# Reading side-chain changes in a minibinder against restriction endonuclease subunit S

The target is a bacterial restriction endonuclease subunit S, or possibly one domain of it. The site combines a helical surface, neighbouring strands and loops, and the chain's C-terminal segment.

Target sequence: MEEEFEASGGEWREYRIGDLFGNIVQGSRLTKADQIDGLLPFVMAGVTNTGVVRHIGNKMTIFPKNSLTIDIFGNVFYRNYEFSASDDVGVYWNDEEYSEHSMLFLASSIQKSLVGKFDFGNKLRSSKSHDLLVKLPTLNNKLAFSYMESYIKALESERIETLESYLTVTNLRDYHLTKNDEKVLDKFAKLSDTKSRGVGGIPTFSGL

Starting minibinder, 78 residues: MSTITVSVIVDGKEVSGTFPIDDENLTEFEAKKEVFKAYLILLRYIKSKGVKLSDNQQAFYDALKEVEKNGQLFSLIN

Folding the sequences together gives this model.
């Protein structure tokens, strides 16, 4: 895939993060004592649960879905949901949206470029991130979005095949999609007639 | 509304999780992604109860976590 891209005139070029995103905003402080339970994901610095520490009901800036977060340690996460963020988290998005697959490529590329650069002694703030460089595929002097999206799709397929092999090995073959209304998932509607009936709302667990 | 139900067998007992689906017009590929997200949540739940996974289940859990940590293939649950 990469060899074909380069053979067709594709190249890797450095881009400033500040040139990739029209909106770069640092989150706001919200102390643990002030946090109120609610429905809005609250993102803090760290990798556990991709930085989502709880869901809050506080009146905070709501960041749009299709954003990246980069915390003070350089951890990069793509978010396809609305969320709030602490002051240790920078939020990156465009009003003219990149596709989800393009954003995933950007997140991966930025994460790679930040490896080993930030820690407790050298923290990243969004104001300094504007000048950080990331190498990205370029064709005809423009970001090669077609290549970026194809790369992510191929990676997703590889990951899904790998995960499917684990299901076979672990004997975890029992998954269901249930038809709740007239709406039907195409191929998964053909699975088992014995699947449980649909229940809406928050996930439920049984057996423990 | 449609749901995804996934299950594992732990200590001879079936443990399952049922997850609502936000988009009912998923392609097969998209549905597989939701299934693997559901497995990640279920296995986290099981571990949070102090239950030890088998070696193969632990390997599956570690693979799911690696995909999540890279931020590449699954937008996050919550």
């Amino acid at each position: 895939m990469e060899e074909e891209f380069e053979a067709s005139g594709g190249e890797w070029r450095e881009y400033r993060i500040g040139d990739l995103f029209g909106n770069i905003v640092q989150g706001s402080r919200l102390t643990k004592a002030d946090q109120i339970d609610g429905l809005l994901p609250f993102v803090m610095a760290g990798v556990t649960n991709t930085g989502v520490v709880r869901h809050i009901g506080n009146k905070m800036t709501i960041f749009p879905k299709n954003s990246l977060t980069i915390d003070i340690f350089g951890n990069v996460f793509y978010r396809n949901y609305e969320f709030s963020a602490s002051d240790d988290v920078g939020v990156y998005w465009n009003d003219e949206e990149y596709s989800e697959h393009s954003m995933l490529f950007l997140a991966s590329s930025i994460q790679k470029s930040l490896v080993g650069k930030f820690d407790f002694g050298n923290k990243l703030r969004s104001s300094k991130s504007h000048d950080l460089l990331v190498k990205l595929p370029t064709l005809n002097n423009k970001l090669a979005f077609s290549y970026m999206e194809s790369y992510i799709k191929a990676l997703e397929s590889e990951r899904i095949e790998t995960l499917e092999s684990y299901l076979t090995v672990t004997n975890l073959r029992d998954y269901h999609l249930t038809k709740n209304d007239e709406k039907v998932l195409d191929k998964f509607a053909k699975l088992s007639d014995t699947k449980s009936r649909g229940v809406g709302g928050i996930p439920t667990f049984s057996g423990l | 509304m449609s749901t995804i139900t996934v299950s594992v067998i732990v200590d001879g007992k079936e443990v399952s999780g049922t997850f609502p689906i936000d988009d009912e017009n998923l392609t097969e590929f998209e549905a597989k992604k939701e299934v693997f997200k559901a497995y990640l949540i279920l296995l986290r739940y099981i571990k949070s109860k102090g239950v030890k996974l088998s070696d193969n289940q632990q390997a599956f859990y570690d693979a799911l976590k690696e995909v999540e940590k890279n931020g590449q293939l699954f937008s996050l649950i919550n």

Every structure and binding outcome here is computed rather than measured. Each candidate is built on the best design so far, called the template, and its changes carry forward only if it outranks that template. The starting design has no reliably predicted position on the target.

## 1. Glu14Asp

How should Glu14Asp rank against the template in binding the target?

Prediction: About level. Shortening this side chain on the binder's second strand preserves its negative charge, and the binder's placement remains uncertain.

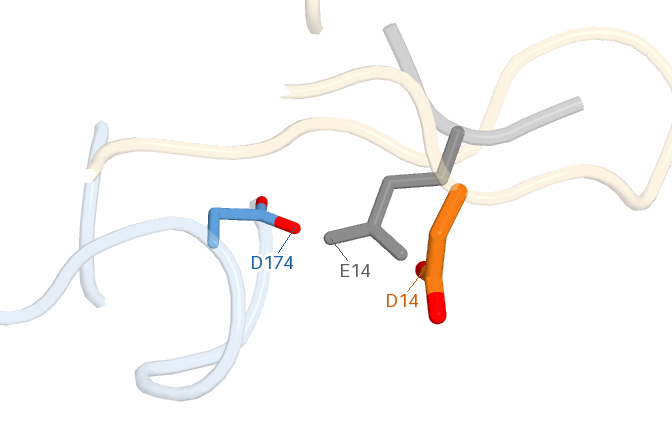
Glu14Asp with target Asp174, showing the old side chain in gray, the new in orange and the target residue in blue. These views use one predicted model apiece and draw its polar contacts as dashes; the description keeps to bonds found in a majority of the models.

## 2. Asn56Glu

What does Asn56Glu do to affinity for the target?

Prediction: It raises it, and this candidate becomes the template. The binder now takes a defined position, with Glu56 of its second helix resting against target Thr170. Glutamate's longer reach may help, though there is no dependable earlier pose to compare.

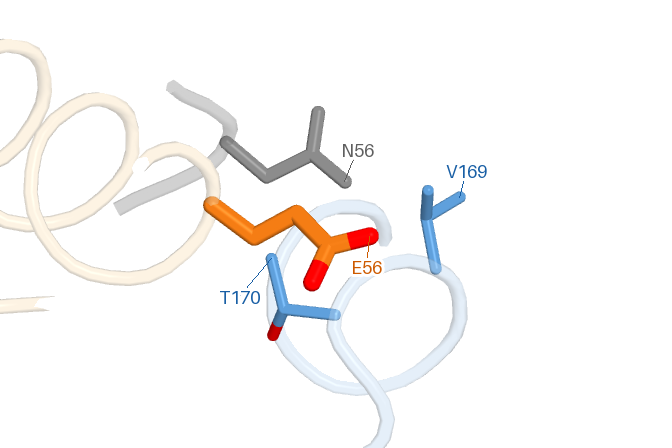
Asn56Glu with target Val169 and Thr170.

## 3. Lys13Ser + Glu30His + Leu64Gln

Does Lys13Ser + Glu30His + Leu64Gln bind less or more avidly than the template?

Prediction: Far less avidly, with no trustworthy pose. In the template, Lys13 grazes target Gly207, Glu30 has no consistent partner, and Leu64 lies against target Leu163. Making that leucine pairing polar is the likeliest cause, although the three changes are not separated.

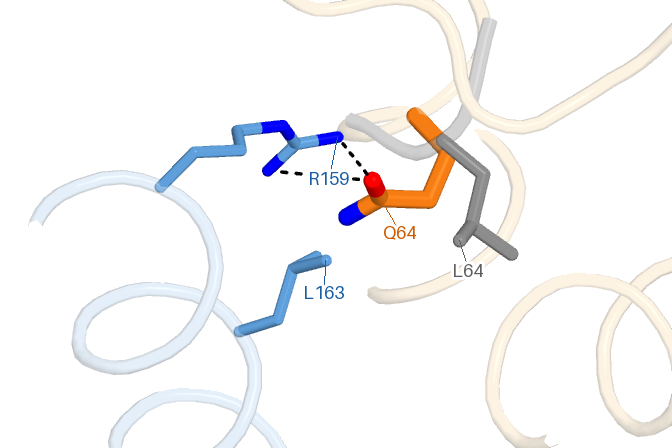
Leu64Gln with target Arg159 and Leu163.

## 4. Glu14Lys + Ile21Val + Asn70Glu

Would Glu14Lys + Ile21Val + Asn70Glu help or hurt the interaction?

Prediction: It helps, and all three carry forward. Binder Glu14 sits near the similarly charged target Asp174, whereas Lys14 brushes target Ser206 and Gly207. Position 70 exchanges faint contact with target Thr50 and Tyr78 for a salt bridge to Arg159, and position 21 loses a light touch on target Gly198.

The binder shifts, giving up contacts made by its Val15, Ser16 and Val67. Better charge matching plausibly outweighs these losses, but no single change can be credited.

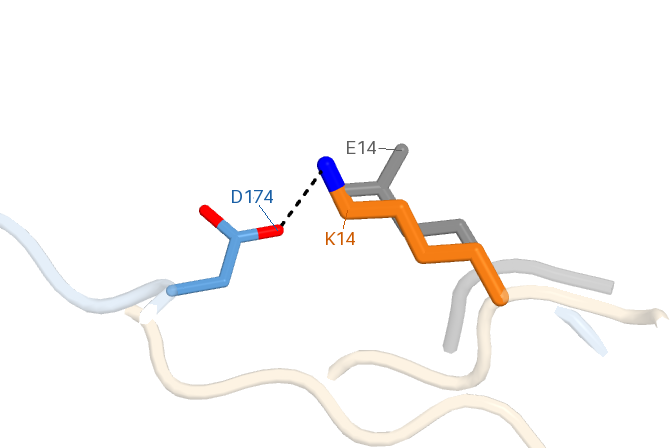
Glu14Lys with target Asp174.

## 5. Gln72Met

Does Gln72Met improve this binder's affinity?

Prediction: Yes, affinity improves, and Met72 joins the template. The loop glutamine only skims target Leu104, Ser108 and Leu155. With methionine the pose adjusts, and the side chain settles against target Ile152, Leu155 and Glu156. A flexible, nonpolar residue seems to suit this partly hydrophobic patch better than an amide.

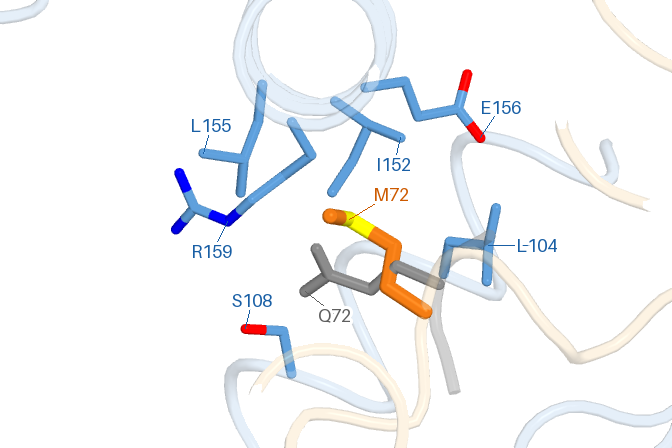
Gln72Met with target Ile152, Leu155, Glu156 and their neighbours.

## 6. Phe60Met + Met72Phe

Would Phe60Met + Met72Phe make the binder better?

Prediction: Probably not; it looks worse. Position 60 still meets target Tyr166, Leu167 and Leu172. Position 72 keeps target Leu155 and Glu156 while trading Ile152 for Leu104 and Arg159, and binder Tyr39 and Ala59 gain contacts. The contacts do not explain the decline, and either change could be responsible.

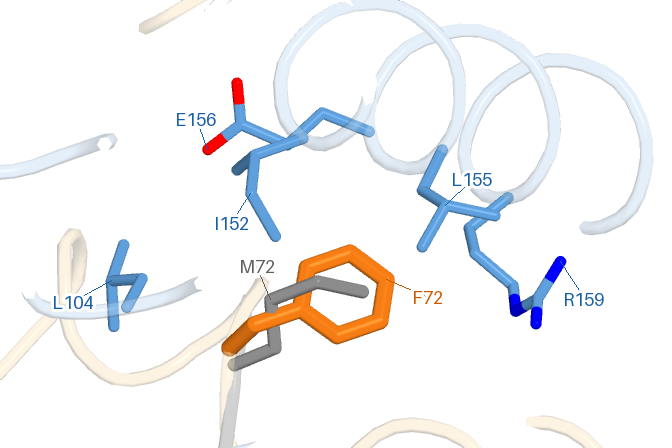
Met72Phe with target Leu104, Ile152, Leu155, Glu156 and Arg159.

## 7. Leu76Met + Ile77Val

Where should Leu76Met + Ile77Val rank against the template?

Prediction: Above it, so both loop changes stay. Position 76 lets go of target Asn80, while position 77, previously without a stable partner, meets target Pro203. Binder Ile41 also picks up target Phe205, suggesting that the pair improves the fit against the target's C-terminal segment.

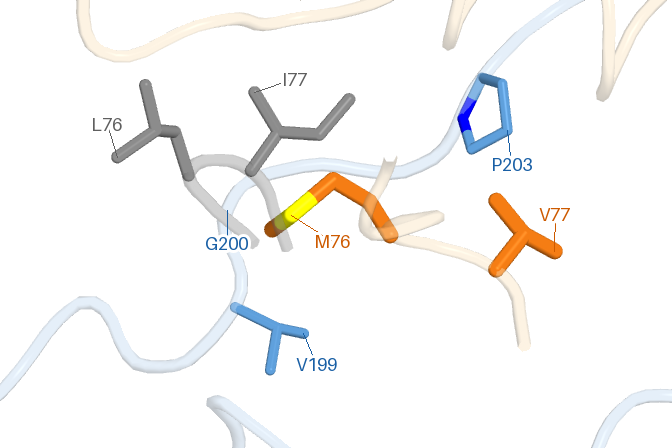
Leu76Met + Ile77Val with target Val199, Gly200 and Pro203, the old binder overlaid on the new pose.

## 8. Val67Ile

What does Val67Ile do to affinity?

Prediction: It lowers it. On the binder's second helix, both side chains contact target Arg159 and Leu163. Binder Phe60 and Leu73 gain contacts, but Ile41 loses target Phe205. The extra methyl group may disturb an already close fit.

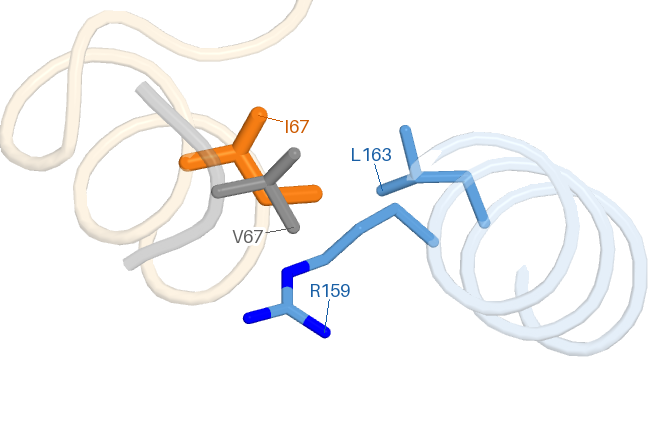
Val67Ile with target Arg159 and Leu163.

## 9. Phe29Tyr + Tyr45Trp + Glu56Arg

Does Phe29Tyr + Tyr45Trp + Glu56Arg bind more or less avidly than the template?

Prediction: Less avidly. Tyr29 hydrogen-bonds to target Glu156 but lacks phenylalanine's contacts with Ser157 and Ile160, and binder Lys33 loses its salt bridge to that glutamate. Trp45 retains target Phe205 and Leu208, and Arg56 retains target Thr170. New contacts from binder Tyr39 and Ser75 apparently do not compensate, and the blame cannot be apportioned.

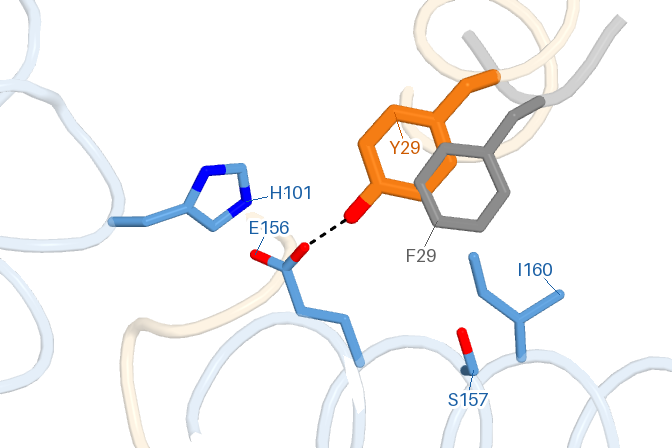
Phe29Tyr with target His101, Glu156, Ser157 and Ile160.

## 10. Phe29Tyr

Would Phe29Tyr alone help or hurt the interaction?

Prediction: It hurts. This first-helix residue again gains a hydrogen bond to target Glu156, now keeping Ile160 but still losing Ser157. Binder Ala59 gains target Tyr166, while binder Ile41 leaves target Phe205. The hydrogen bond may not repay the cost of stripping water from the hydroxyl and disturbing the packing.

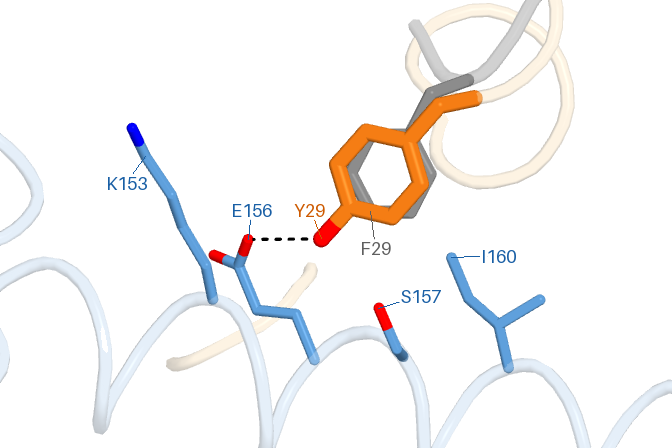
Phe29Tyr with target Lys153, Glu156, Ser157 and Ile160.

## 11. Glu24Lys + Glu70Phe + Phe74Tyr

Does Glu24Lys + Glu70Phe + Phe74Tyr improve affinity?

Prediction: No, affinity drops. Phe70 lies against target Ile152, Leu155 and Arg159 but cannot form glutamate's salt bridge. Position 74 goes from packing against target Tyr78 and Asn80 to grazing Tyr78 and Tyr81, and position 24 loses faint contact with target Leu185. The pose moves too, so the missing salt bridge is only one plausible cause.

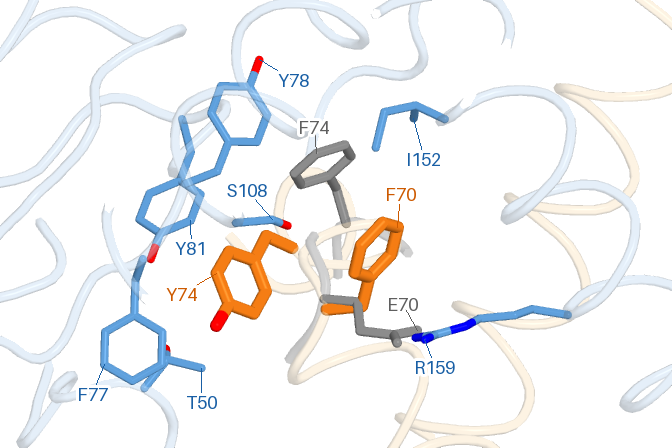
Glu70Phe + Phe74Tyr with target Tyr78, Tyr81, Ile152, Arg159 and their neighbours.

## 12. Phe60Arg

Would Phe60Arg make the binder better?

Prediction: Probably not; it looks far worse. Binder Phe60 nestles among target Tyr166, Leu167 and Leu172, and with arginine the binder can no longer be placed reliably. This hydrophobic cluster probably accommodates a charge poorly.

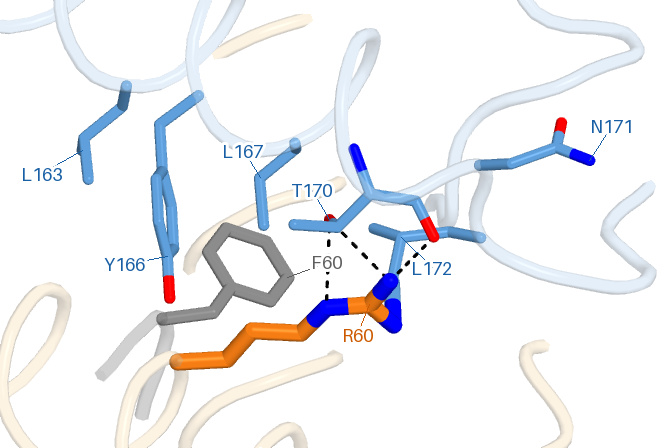
Phe60Arg with target Tyr166, Leu167, Leu172 and their neighbours.

## 13. Glu68Tyr

How should Glu68Tyr rank against the template?

Prediction: Far below it. Glu68 just reaches target Asn49 and Thr50, whereas Tyr68 hydrogen-bonds to Asn49. Binder Phe19, Glu34 and Lys37 gain target Val199, while binder Ile41 loses target Phe205. These contacts do not account for so large a fall.

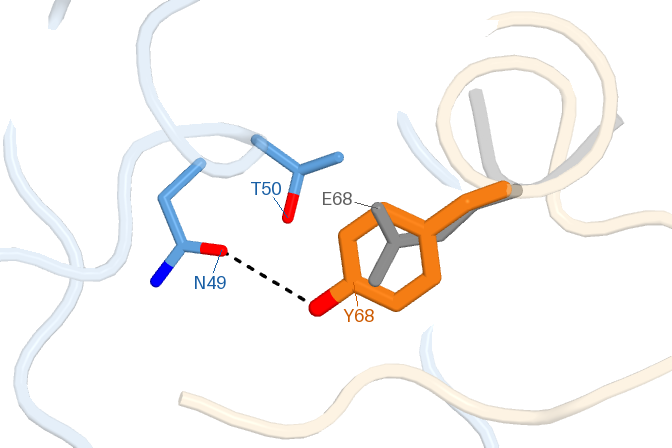
Glu68Tyr with target Asn49 and Thr50.

## 14. Ser2Asp + Lys33Phe + Phe60Ala

What does Ser2Asp + Lys33Phe + Phe60Ala do to affinity?

Prediction: It lowers it sharply, leaving the pose unresolved. Ser2 only skims target residues 177 to 180, but Lys33 forms a salt bridge with target Glu156 and leans on Ile160. Losing that charge and the ring that Phe60 sets in the hydrophobic cluster could both contribute.

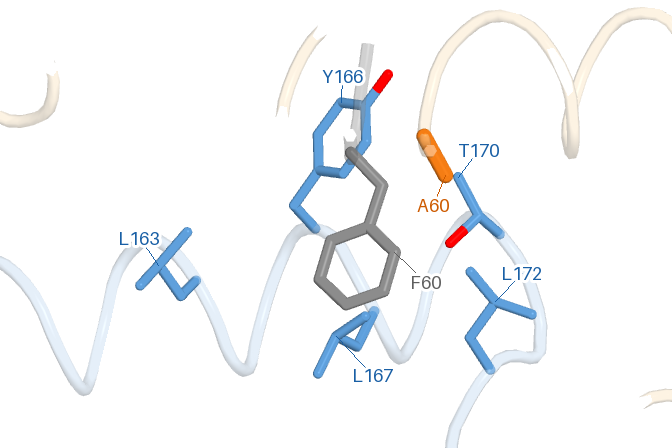
Phe60Ala with target Leu163, Tyr166, Leu167, Thr170 and Leu172.

## 15. Asp22Leu

Does Asp22Leu bind less or more avidly than the template?

Prediction: About equally avidly, so the template stands. The loop aspartate has no lasting contact, while leucine reaches target Gly200, and binder Ala59 gains target Tyr166. Glycine may offer too little surface to reward a hydrophobic partner.

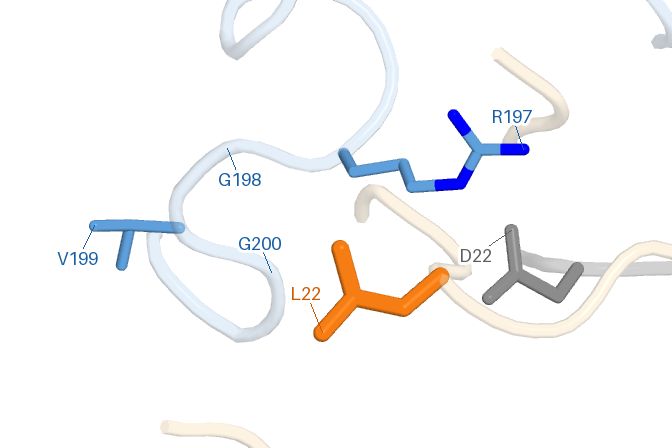
Asp22Leu with target Arg197, Gly198, Val199 and Gly200.

## 16. Ile9Asn + Asp22Glu + Phe29Ile

Would Ile9Asn + Asp22Glu + Phe29Ile help or hurt the interaction?

Prediction: It helps, and all three enter the template. Positions 9 and 22 have no consistent target partner before or after. Ile29 merely brushes target Glu156 and Ser157, where phenylalanine presses against both and Ile160, and binder Ile4 loses target Leu177. The contacts leave this joint gain unexplained.

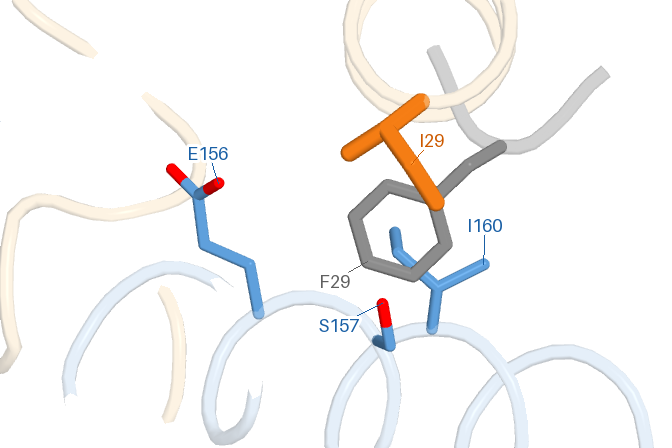
Phe29Ile with target Glu156, Ser157 and Ile160.

## 17. Ser2Lys + Val8Ala + Ser75Asn

Does Ser2Lys + Val8Ala + Ser75Asn improve affinity?

Prediction: No, affinity drops. Lys2 newly reaches target Leu191, and Asn75 replaces serine's light contacts with packing and hydrogen bonds to the backbone of target Tyr78 and Asn80. Binder Leu73 also gains contacts. However, Ala8 scarcely reaches valine's partner, target Leu172, and binder Phe36 loses target Ile160. These hydrophobic losses may outweigh the additions.

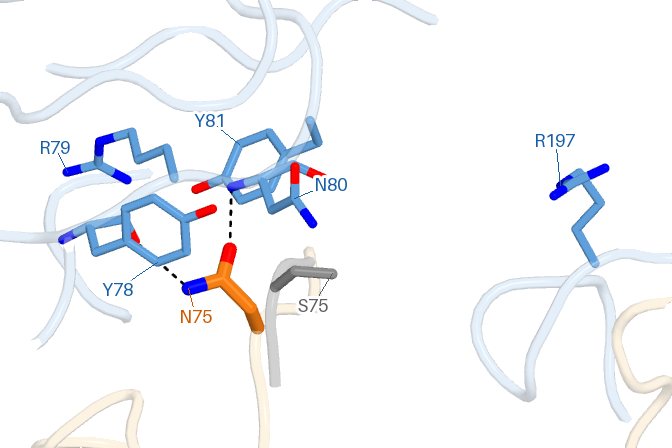
Ser75Asn with target Tyr78, Arg79, Asn80, Tyr81 and Arg197.

## 18. Val8Ala

Would Val8Ala alone make the binder better?

Prediction: Probably not; it looks worse. This first-strand position again keeps only marginal contact with target Leu172, and the binder shifts. Valine's extra bulk appears useful, and its removal may also explain part of the preceding result.

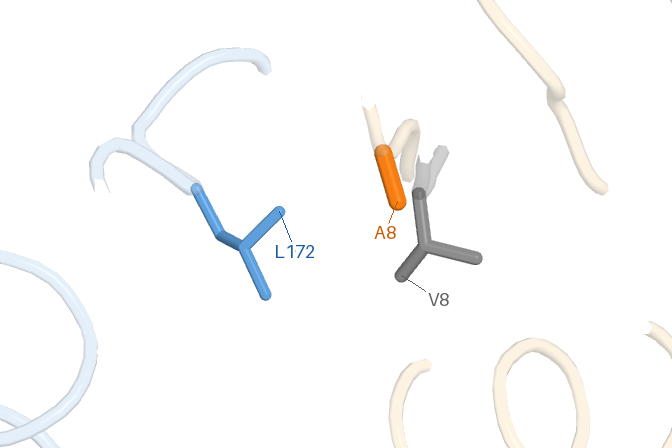
Val8Ala with target Leu172.

## What this target wants from a binder

Candidate 16 is the best design, ranking far above the start with a confidently predicted interface. It carries Ile9Asn + Glu14Lys + Ile21Val + Asp22Glu + Phe29Ile + Asn56Glu + Asn70Glu + Gln72Met + Leu76Met + Ile77Val.

Final sequence: MSTITVSVNVDGKKVSGTFPVEDENLTEIEAKKEVFKAYLILLRYIKSKGVKLSDEQQAFYDALKEVEKEGMLFSMVN

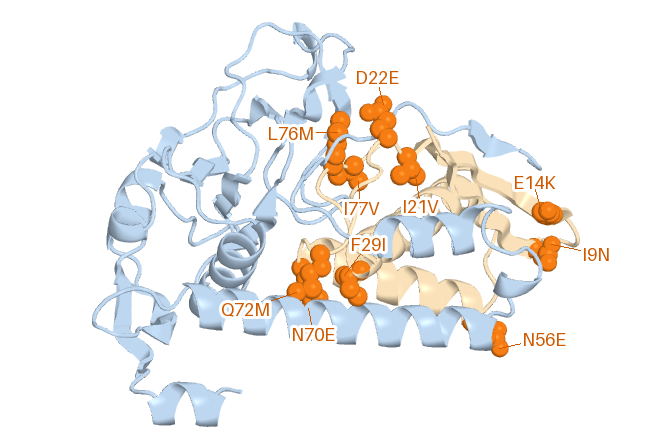
The final complex, with the target pale blue, the binder pale orange and side chains that differ from the start as orange spheres.

The predictions favor well-fitted hydrophobic side chains along the target's helical surface. Binder Phe60 meets target Tyr166, Leu167 and Leu172, binder Val8 meets target Leu172, binder Leu64 and Val67 cover target Leu163, and binder Met72 reaches target Ile152 and Leu155. Around these, the favored design places Glu56 against target Val169 and Thr170, and forms salt bridges from Glu70, Lys33 and Lys32 to target Arg159, Glu156 and Glu164, respectively.

Other modelled contacts are not tested individually. Binder Phe36 and Tyr39 add aromatic packing around target Leu167, while binder Ser16 and Thr18 pair backbones with target Ser206 and Thr204. Binder Ile41, Leu42 and Tyr45 surround target Phe205.

The predictions argue against a charge at binder position 60, alanine at 8, isoleucine at 67, and tyrosine at 29 or 68. Combined changes suggest, less firmly, avoiding a polar residue at 64, an acid at 14 and the loss of the acid at 70. Overall, they favor preserving hydrophobic fit and complementary charge over simply adding contacts or hydrogen bonds.